# Exploring substitutions in an antibody against P12

The target is a 6-Cys domain of Plasmodium falciparum merozoite surface protein P12: KVKGCDFTTSESTIFSKGYSINEISNKSSNNQQDIVCTVKAHANDLIGFKCPSNYSVEPHDCFVSAFNLSGKNENLENKLKLTNIIMDHYNNTFYSRLPSLISDNWKFFCVCSKDNEKKLVFTVEASISSS

The starting antibody Fv, with each chain numbered sequentially: VH: QVQLVQSGAEVKKPGASVKVSCKASGYTLDDFNINWMRQAPGQGLEWMGWILGKIEMATYADKFQGRVTFTLDTSISTAYMELSRLRSDDTAVYYCARQKDASDDTTDFDIWGQGTLVTVSS VL: DVVMTQSPLSLPVTLGQPASISCRSSQSLEGSDDDDDLHWYLQKPGQSPQLLIYEVSKRFSGVPDRFSGSGSGTDFTLKISRVEAEDVGVYYCMQDEYPPKTFGQGTKLEIK

In silico complex, binder last:
């Protein structure tokens, strides 16, 4: 499975983690906190996520851009050399492949957003290549 | 002129909540995030967290998790910080400061609000 | 959390003389591809902090060239070549490499 987060179903056939409609909806939850879905990834891993219908993705061009932990917008093509970036805005599904060599630990995230709903945060933790 | 203007000083009793506003003028929130800091009397600066300028999504320092909430009203270019269950050691001047959202521009906290004194006394 | 330790905490200086402020981090601030995320701020009496130096050594717009920053890894220094009366206040270093962002304790610069 792709190392990633499906914010449309708890039983994803594509992504390693999934979330039900009840978990993401404000009207079925007492908890108003954003949902943070984190995947741990290594060199050459395929990563991705899926936002629910009528949610927007921020940055709009994830994974060309993504947020770092300071909330700053990183250009991943220039800095982290992600490859095979797929941005399917029609199906709200996004993929990329981590590079074959990761020279440092890094973390970044993208957000599925809709007015008056919890933010759905996809976070990647990529570990330095040990060899 | 680019500035952040904060709401006025507040006096609160322990257990209460306080909500501080931070209004941006002279720029658009789209390209900046708001960070919140505080400074107890005679003490140094302490970072509390940030909120994104484009969407209402925030991160809090562990110390404040569960007691602080950052919100954003983009229609009036205003960020808010609400701290609940106040204690006497929350007495401090609270600051907002802007942060560029681009990673290649590191002139962070180039503009600060004037500060809001919150006094918590019984 | 990364602990930022400043020295001295109190710095009385004669007008026109140089001043130097040290900032040490509990772990290296070197990232893989950028300058160290270490910044310096000045809080003048009764005012909000203001940005002086960003990314170790870059002067913010309008900051006089008598201010300079240097260092790498865990050791950083702010220097003022000739102290003027307007330089009085508390100087803070801050790191932004590792969350949470953390400030040094501050160095209070005063005129003797």
């Amino acid at each position: 499975k792709v190392k990633g987060c499906d914010f449309t179903t708890s039983e994803s056939t594509i992504f390693s983690k999934g979330y039900s409609i009840n978990e993401i909806s404000n009207k079925s939850s007492n908890n108003q906190q954003d949902i943070v879905c984190t995947v741990k990834a290594h060199a050459n891993d395929l990563i991705g996520f899926k936002c629910p219908s009528n949610y927007s993705v921020e940055p709009h061009d994830c994974f060309v851009s993504a947020f770092n932990l300071s909330g700053k917008n990183e250009n991943l093509e220039n800095k982290l050399k992600l490859t095979n970036i797929i941005m399917d805005h029609y199906n709200n599904t996004f993929y990329s492949r981590l590079p074959s060599l990761i020279s440092d630990n890094w973390k970044f995230f993208c957000v599925c957003s809709k007015d008056n709903e919890k933010k759905l945060v996809f976070t990647v933790e990529a570990s330095i290549s040990s060899s | 002129q680019v500035q952040l203007v904060q709401s006025g000083a507040e006096v609160k009793k322990p257990g209460a909540s306080v909500k501080v506003s931070c209004k941006a003028s002279g720029y658009t929130l789209d390209d900046f995030n708001i960070n919140w800091m505080r400074q107890a009397p005679g003490q140094g600066l302490e970072w509390m967290g940030w909120i994104l300028g484009k969407i209402e999504m925030a991160t809090y320092a562990d110390k404040f998790q569960g007691r602080v909430t950052f919100t954003l009203d983009t229609s009036i270019s205003t960020a808010y910080m609400e701290l609940s269950r106040l204690r006497s050691d929350d007495t401090a001047v609270y600051y907002c400061a802007r942060q560029k959202d681009a990673s290649d521009d590191t002139t962070d906290f180039d503009i600060w609000g004037q500060g809001t004194l919150v006094t918590v006394s019984s | 959390d990364v602990v930022m330790t400043q020295s001295p905490l109190s710095l009385p200086v004669t007008l026109g003389q140089p001043a130097s402020i040290s900032c040490r981090s509990s772990q290296s601030l070197e990232g893989s591809d950028d300058d160290d995320d270490l910044h310096w701020y000045l809080q003048k009496p009764g005012q909000s902090p203001q940005l002086l130096i960003y990314e170790v050594s870059k002067r913010f717009s309008g900051v006089p060239d008598r201010f300079s920053g240097s260092g790498s890894g865990t050791d950083f220094t702010l220097k003022i070549s000739r102290v003027e009366a307007e330089d009085v206040g508390v100087y803070y270093c801050m790191q932004d490499e590792y969350p949470p962002k953390t400030f040094g304790q501050g160095t209070k610069l005063e005129i003797k």

All structures and binding changes here are computed predictions, not measurements.

## Heavy I55R + A102W

Could heavy I55R + A102W boost binding over the starting baseline? No, it likely reduces binding sharply.

In the baseline, heavy I55 rests against target E58, V111, S113 and K119, and the heavy A102 backbone hydrogen-bonds to target K72. The larger replacements may crowd these sites, but the variant cannot be placed reliably.

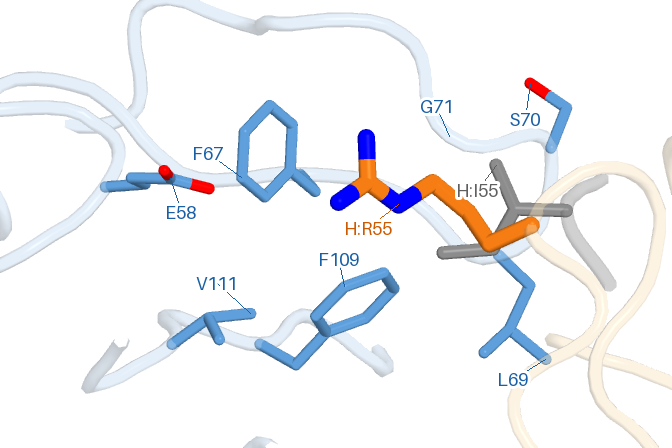
Heavy I55R, with the old binder overlaid on the new pose: old side chain gray, new orange, and target residues including E58 and V111 blue. The close-ups each come from a single predicted structure, whose polar contacts are dashed; the text follows the consensus of the predictions, so the two can differ.

## Heavy N33Y + W50I + L52F + I55W

Is heavy N33Y + W50I + L52F + I55W harmful or helpful? Very harmful, the prediction suggests.

Heavy N33 and W50 originally hydrogen-bond to the target backbone at G71 and L69, while heavy L52 touches target F67 and G71. Isoleucine cannot supply tryptophan's bond, and three new rings need room, though no dependable pose confirms either explanation.

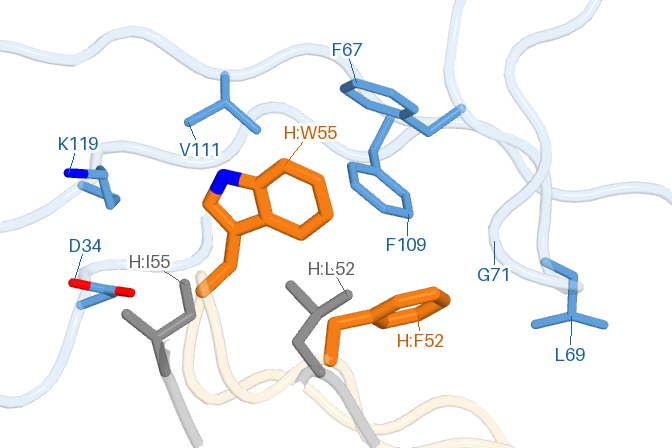
Heavy I55W + L52F near target F67, F109 and V111, with the old binder overlaid on the new pose.

## Heavy Q99R + D101L + light K101F

True or false: heavy Q99R + D101L + light K101F would outperform the baseline? True, it is predicted to, and it becomes the baseline.

Light F101 packs against target S70, which lysine only grazed. Heavy R99 and L101 preserve bonds to the target backbone at S70 and N73. Target K72 now has a like charge nearby and loses its salt bridge to heavy D108, while heavy K54 gains one to target E58. Better packing may contribute, but no substitution is tested alone.

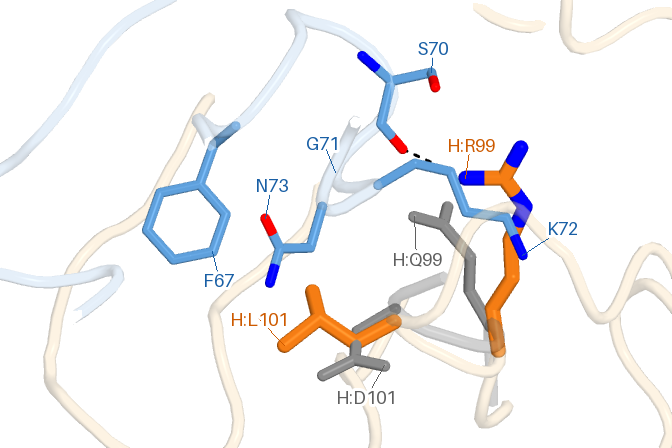
Heavy Q99R + D101L beside target S70, K72 and N73.

## Heavy M57L + R99S + D105Y

Should heavy M57L + R99S + D105Y bind worse than the baseline? Yes, weaker binding is predicted.

Heavy L57 trades target V111 and V121 for K119. Heavy S99 loses arginine's bond to target S70, and the heavy backbone at 102 and 105 releases target K72. A restored salt bridge from heavy D108 to that lysine apparently cannot compensate.

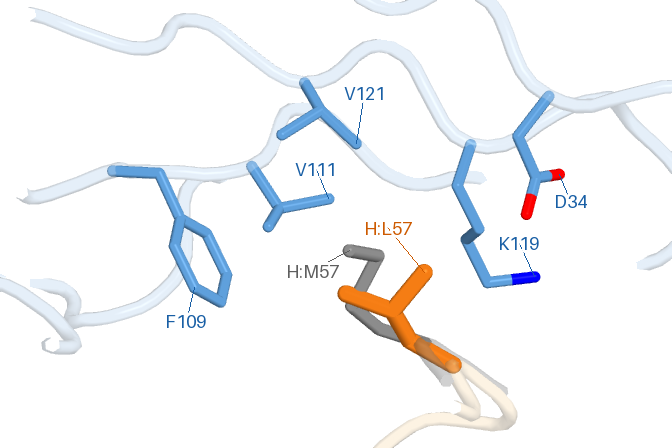
Heavy M57L among target F109, V111, K119 and V121.

## Heavy K100Y + L101W + A102E

Is heavy K100Y + L101W + A102E expected to increase affinity? No, a large decrease is expected.

Heavy W101 reaches target F67, and heavy E102 bonds to target N73. However, heavy positions 100 and 102 lose their backbone bonds to target K72, and the salt bridge to target E58 disappears. These losses plausibly outweigh the gains.

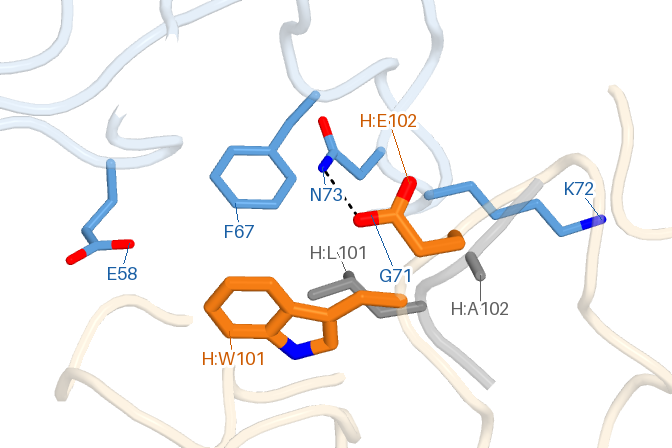
Heavy L101W + A102E near target F67, K72 and N73.

## Heavy L101S + T107E + F109L + light P99V

Could heavy L101S + T107E + F109L + light P99V strengthen binding? No, it likely weakens it.

Heavy S101 keeps the backbone bond to target N73, light V99 still touches target L69, and heavy 107 and 109 have no stable contact before or after. Yet heavy 100, 102 and 105 all lose backbone bonds to target K72, suggesting an indirect change in loop shape.

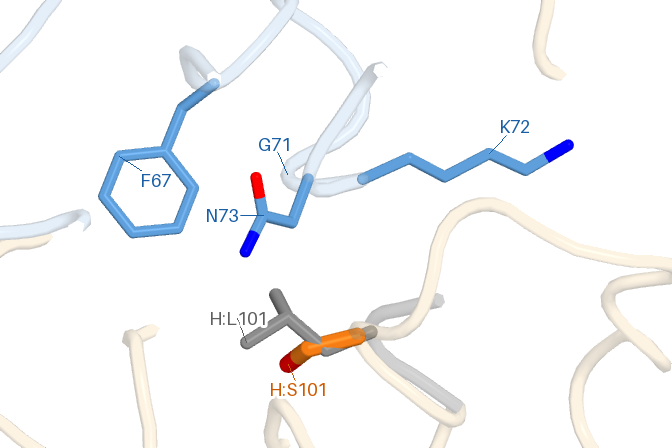
Heavy L101S beside target F67, K72 and N73.

## Heavy M57L + light V56A

Does heavy M57L + light V56A hurt or help? It is predicted to help, and both substitutions join the baseline.

Heavy L57 keeps target F109 and V121 and exchanges V111 for K119. Light position 56 stays off the interface. Leucine may suit this largely nonpolar patch, with its earlier setback reflecting the accompanying substitutions, but light V56A could also matter.

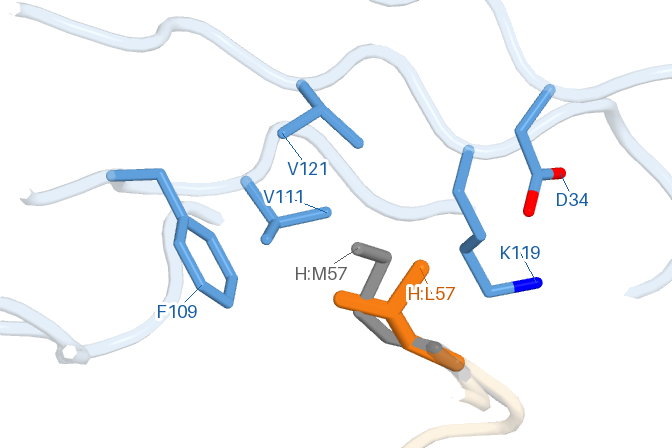
Heavy M57L against target F109, K119 and V121.

## Heavy K54Y + light F101Q

True or false: heavy K54Y + light F101Q would beat the baseline? False, it is predicted to fall far short.

Tyrosine cannot reproduce heavy K54's salt bridge to target E58, and light Q101 lacks the ring that lay against target S70. Either might matter, but the variant's pose is too uncertain to tell.

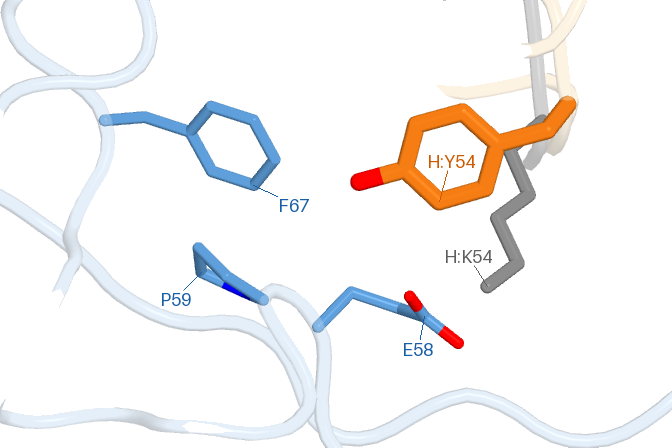
Heavy K54Y near target E58, P59 and F67.

## Heavy W50V + I55H + R99Q

Should we expect heavy W50V + I55H + R99Q to bind worse? Yes, far worse in the prediction.

Heavy W50 covers target S70 and G71 and bonds to the target backbone, whereas valine merely brushes target L69. The antibody sits differently, with heavy H55 bonding to target D34 and heavy Q99 to target S70. Losing the tryptophan may remove an anchor.

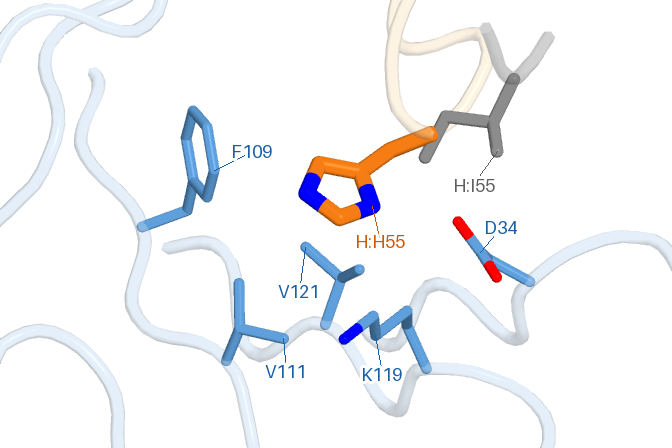
Heavy I55H near target D34, F109 and V111, with the old binder overlaid on the new pose.

## Heavy L52I + R99S + A102D + light P99L

Is heavy L52I + R99S + A102D + light P99L expected to raise affinity? No, little change is expected, so the baseline stays.

Heavy I52 extends its packing from target F67 to G71 and F109, and light 99 shifts from target S70 to L69. Heavy S99 and D102 give up bonds to target S70 and K72. Gains and losses may cancel.

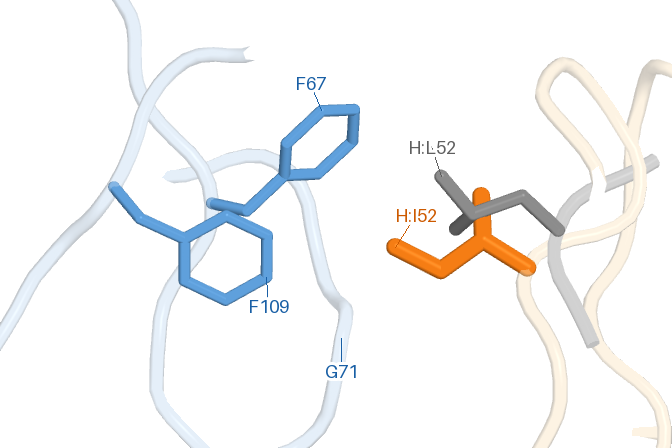
Heavy L52I beside target F67, G71 and F109.

## Heavy K100D + light D96S + light F101L

Could heavy K100D + light D96S + light F101L improve binding? No, a steep drop is predicted.

The substitutions reverse the charge at heavy 100, whose backbone binds target K72, and shrink two light residues beside target S70. Without a trustworthy pose, the cause remains open.

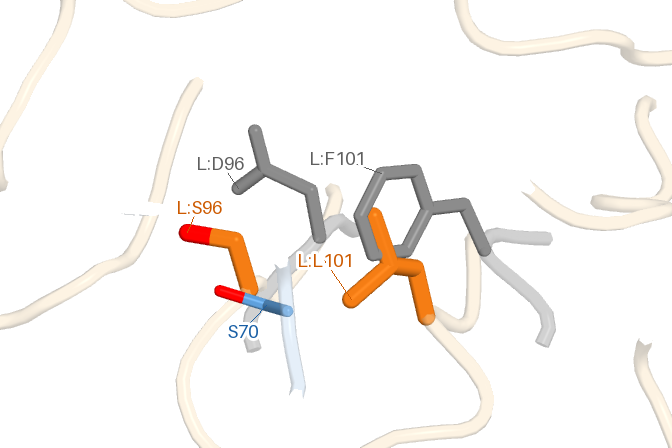
Light F101L + D96S around target S70.

## Heavy L52M + K100P + A102N + S103A

Is heavy L52M + K100P + A102N + S103A harmful or helpful? Helpful, by prediction, and this variant becomes the baseline.

Flexible heavy M52 reaches target F109 as well as F67. Heavy P100 keeps the backbone bond to target K72, perhaps while stiffening the loop. Heavy N102 loses its bond to that lysine, and heavy A103 sheds serine's side-chain bonds but retains backbone pairing with target N73. Heavy R99 adds a bond to target S70. No single substitution can claim the gain.

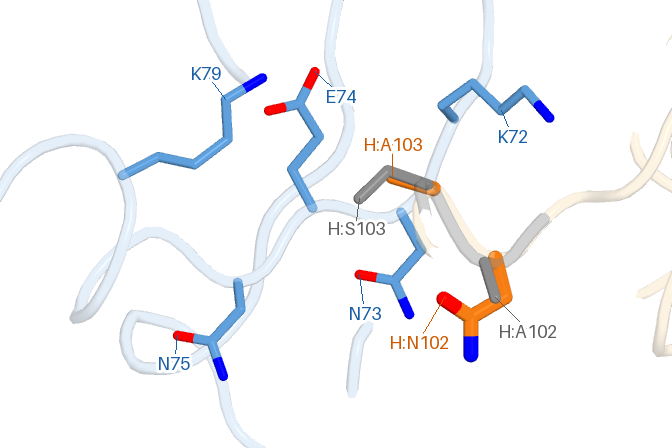
Heavy S103A + A102N along target K72, N73 and E74.

## Heavy N33R + K54R + N102H + T107D

True or false: heavy N33R + K54R + N102H + T107D would outperform the baseline? False, its predicted binding is much weaker.

Heavy D107 gains a salt bridge to target K72, while heavy R54 and H102 change little. Heavy 33 moves its hydrogen bonding from target G71 to S70, and heavy W50 and R99 lose their bonds to that serine. The long arginine may displace better partners.

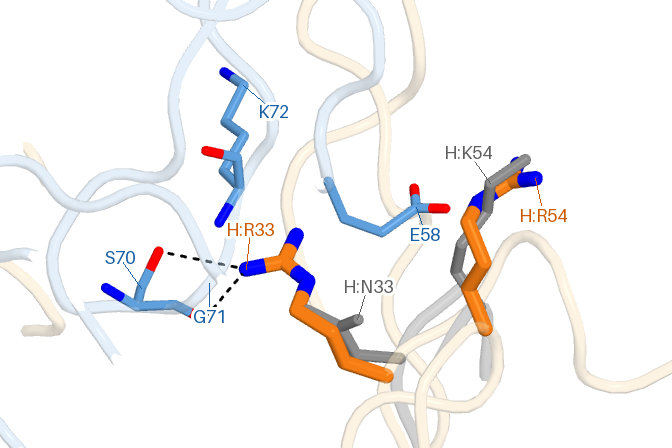
Heavy N33R + K54R with target E58, S70, G71 and K72.

## Heavy D105R + light S32T + light P99V

Should heavy D105R + light S32T + light P99V bind worse? No, it is predicted to bind about as well, and the baseline stands.

Heavy 105 binds target K72 through its backbone, which may explain why charge reversal is tolerated. Light T32 sits closer against target D104 and W106, and light V99 against target L69, without evident net benefit.

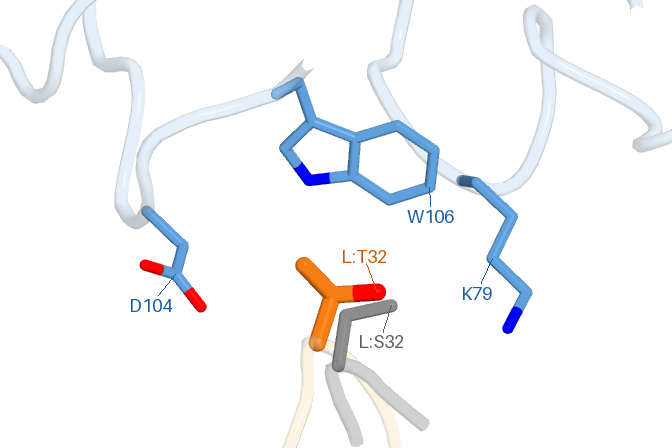
Light S32T near target K79, D104 and W106.

## Heavy E56D + L101A + A103S

Is heavy E56D + L101A + A103S expected to increase affinity? No, essentially no change is expected, and it is not carried forward.

Heavy 56 still only skims target K119. Heavy A101 loses packing with target F67 and N73, and heavy P100 releases target K72. Added bonds to target N73, including one from heavy S103, and a restored salt bridge to target E58 may compensate.

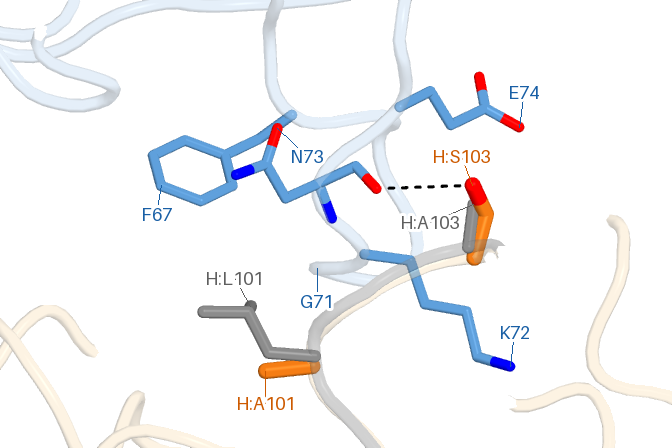
Heavy L101A + A103S beside target F67, N73 and E74.

## Heavy D31K + P100H + A103S + light S32T

Could heavy D31K + P100H + A103S + light S32T boost binding? No, a reduction is predicted.

Heavy 31 makes no lasting contact, while heavy S103 and light T32 add contacts already seen in tied variants. Heavy 100 and 105 both lose backbone bonds to target K72, making proline's removal a plausible cause.

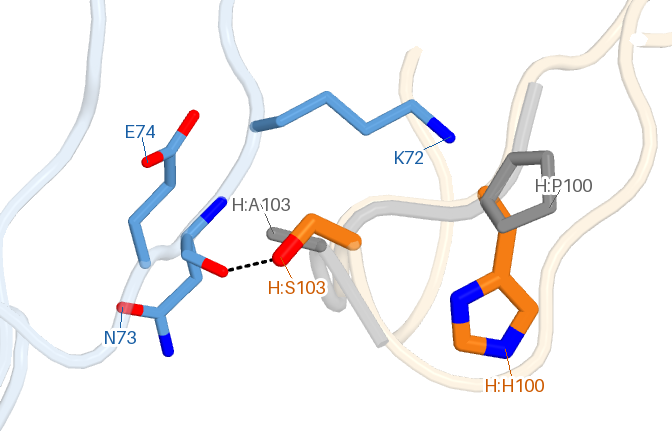
Heavy A103S + P100H along target K72, N73 and E74.

## Heavy M52Y + L57Y + R99S + P100Q

Does heavy M52Y + L57Y + R99S + P100Q hurt or help? It is predicted to hurt greatly.

Heavy Y52 bonds to target E58, and heavy Y57 adds target D34 and V121. But heavy S99 lets go of target S70, and heavy 100 and 105 lose their bonds to target K72. Extra aromatic contact apparently cannot replace this network.

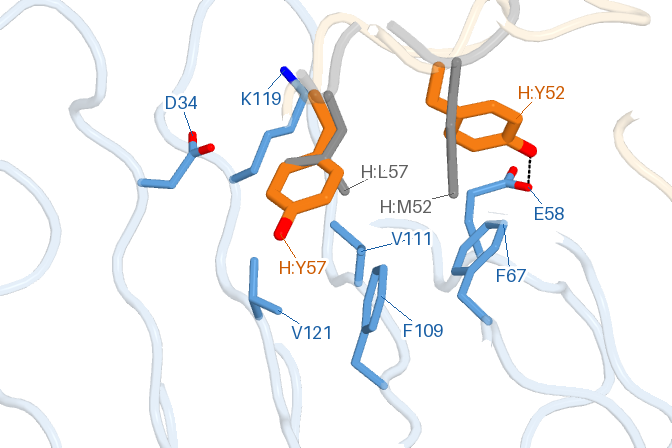
Heavy L57Y + M52Y near target D34, E58, F67 and F109.

## The resulting antibody and what P12 wants

The best design combines heavy L52M + M57L + Q99R + K100P + D101L + A102N + S103A with light V56A + K101F, and is predicted to bind far better than the start, with a confidently modelled interface.

Its sequence: VH: QVQLVQSGAEVKKPGASVKVSCKASGYTLDDFNINWMRQAPGQGLEWMGWIMGKIELATYADKFQGRVTFTLDTSISTAYMELSRLRSDDTAVYYCARRPLNADDTTDFDIWGQGTLVTVSS VL: DVVMTQSPLSLPVTLGQPASISCRSSQSLEGSDDDDDLHWYLQKPGQSPQLLIYEASKRFSGVPDRFSGSGSGTDFTLKISRVEAEDVGVYYCMQDEYPPFTFGQGTKLEIK

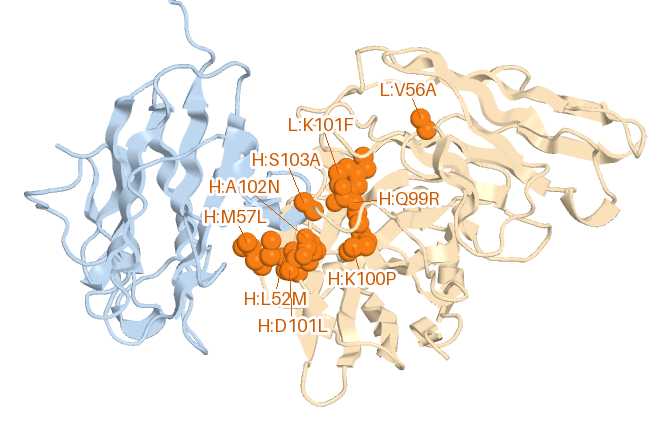
The final complex, with the target pale blue, the antibody pale orange and substituted side chains as orange spheres.

The predictions favor a hydrogen-bonded grip on target S70 through N73. Heavy N33 and W50 supply side-chain bonds, as does heavy R99, although one variant ties without it. Light F101 adds aromatic packing. The heavy backbone holds target K72 from positions 100 and 105 and target N73 from 101 and 103, so side chains that preserve the loop's shape seem preferable, including proline at heavy 100.

Nearby, the predictions favor medium-sized hydrophobic residues at heavy 52, 55 and 57, against target F67, F109, V111 and K119. They disfavor variants that enlarge heavy 33, replace heavy W50, K54, I55 or light F101, or lose several backbone bonds to target K72. Because every variant combines substitutions, these preferences for individual positions remain inferences.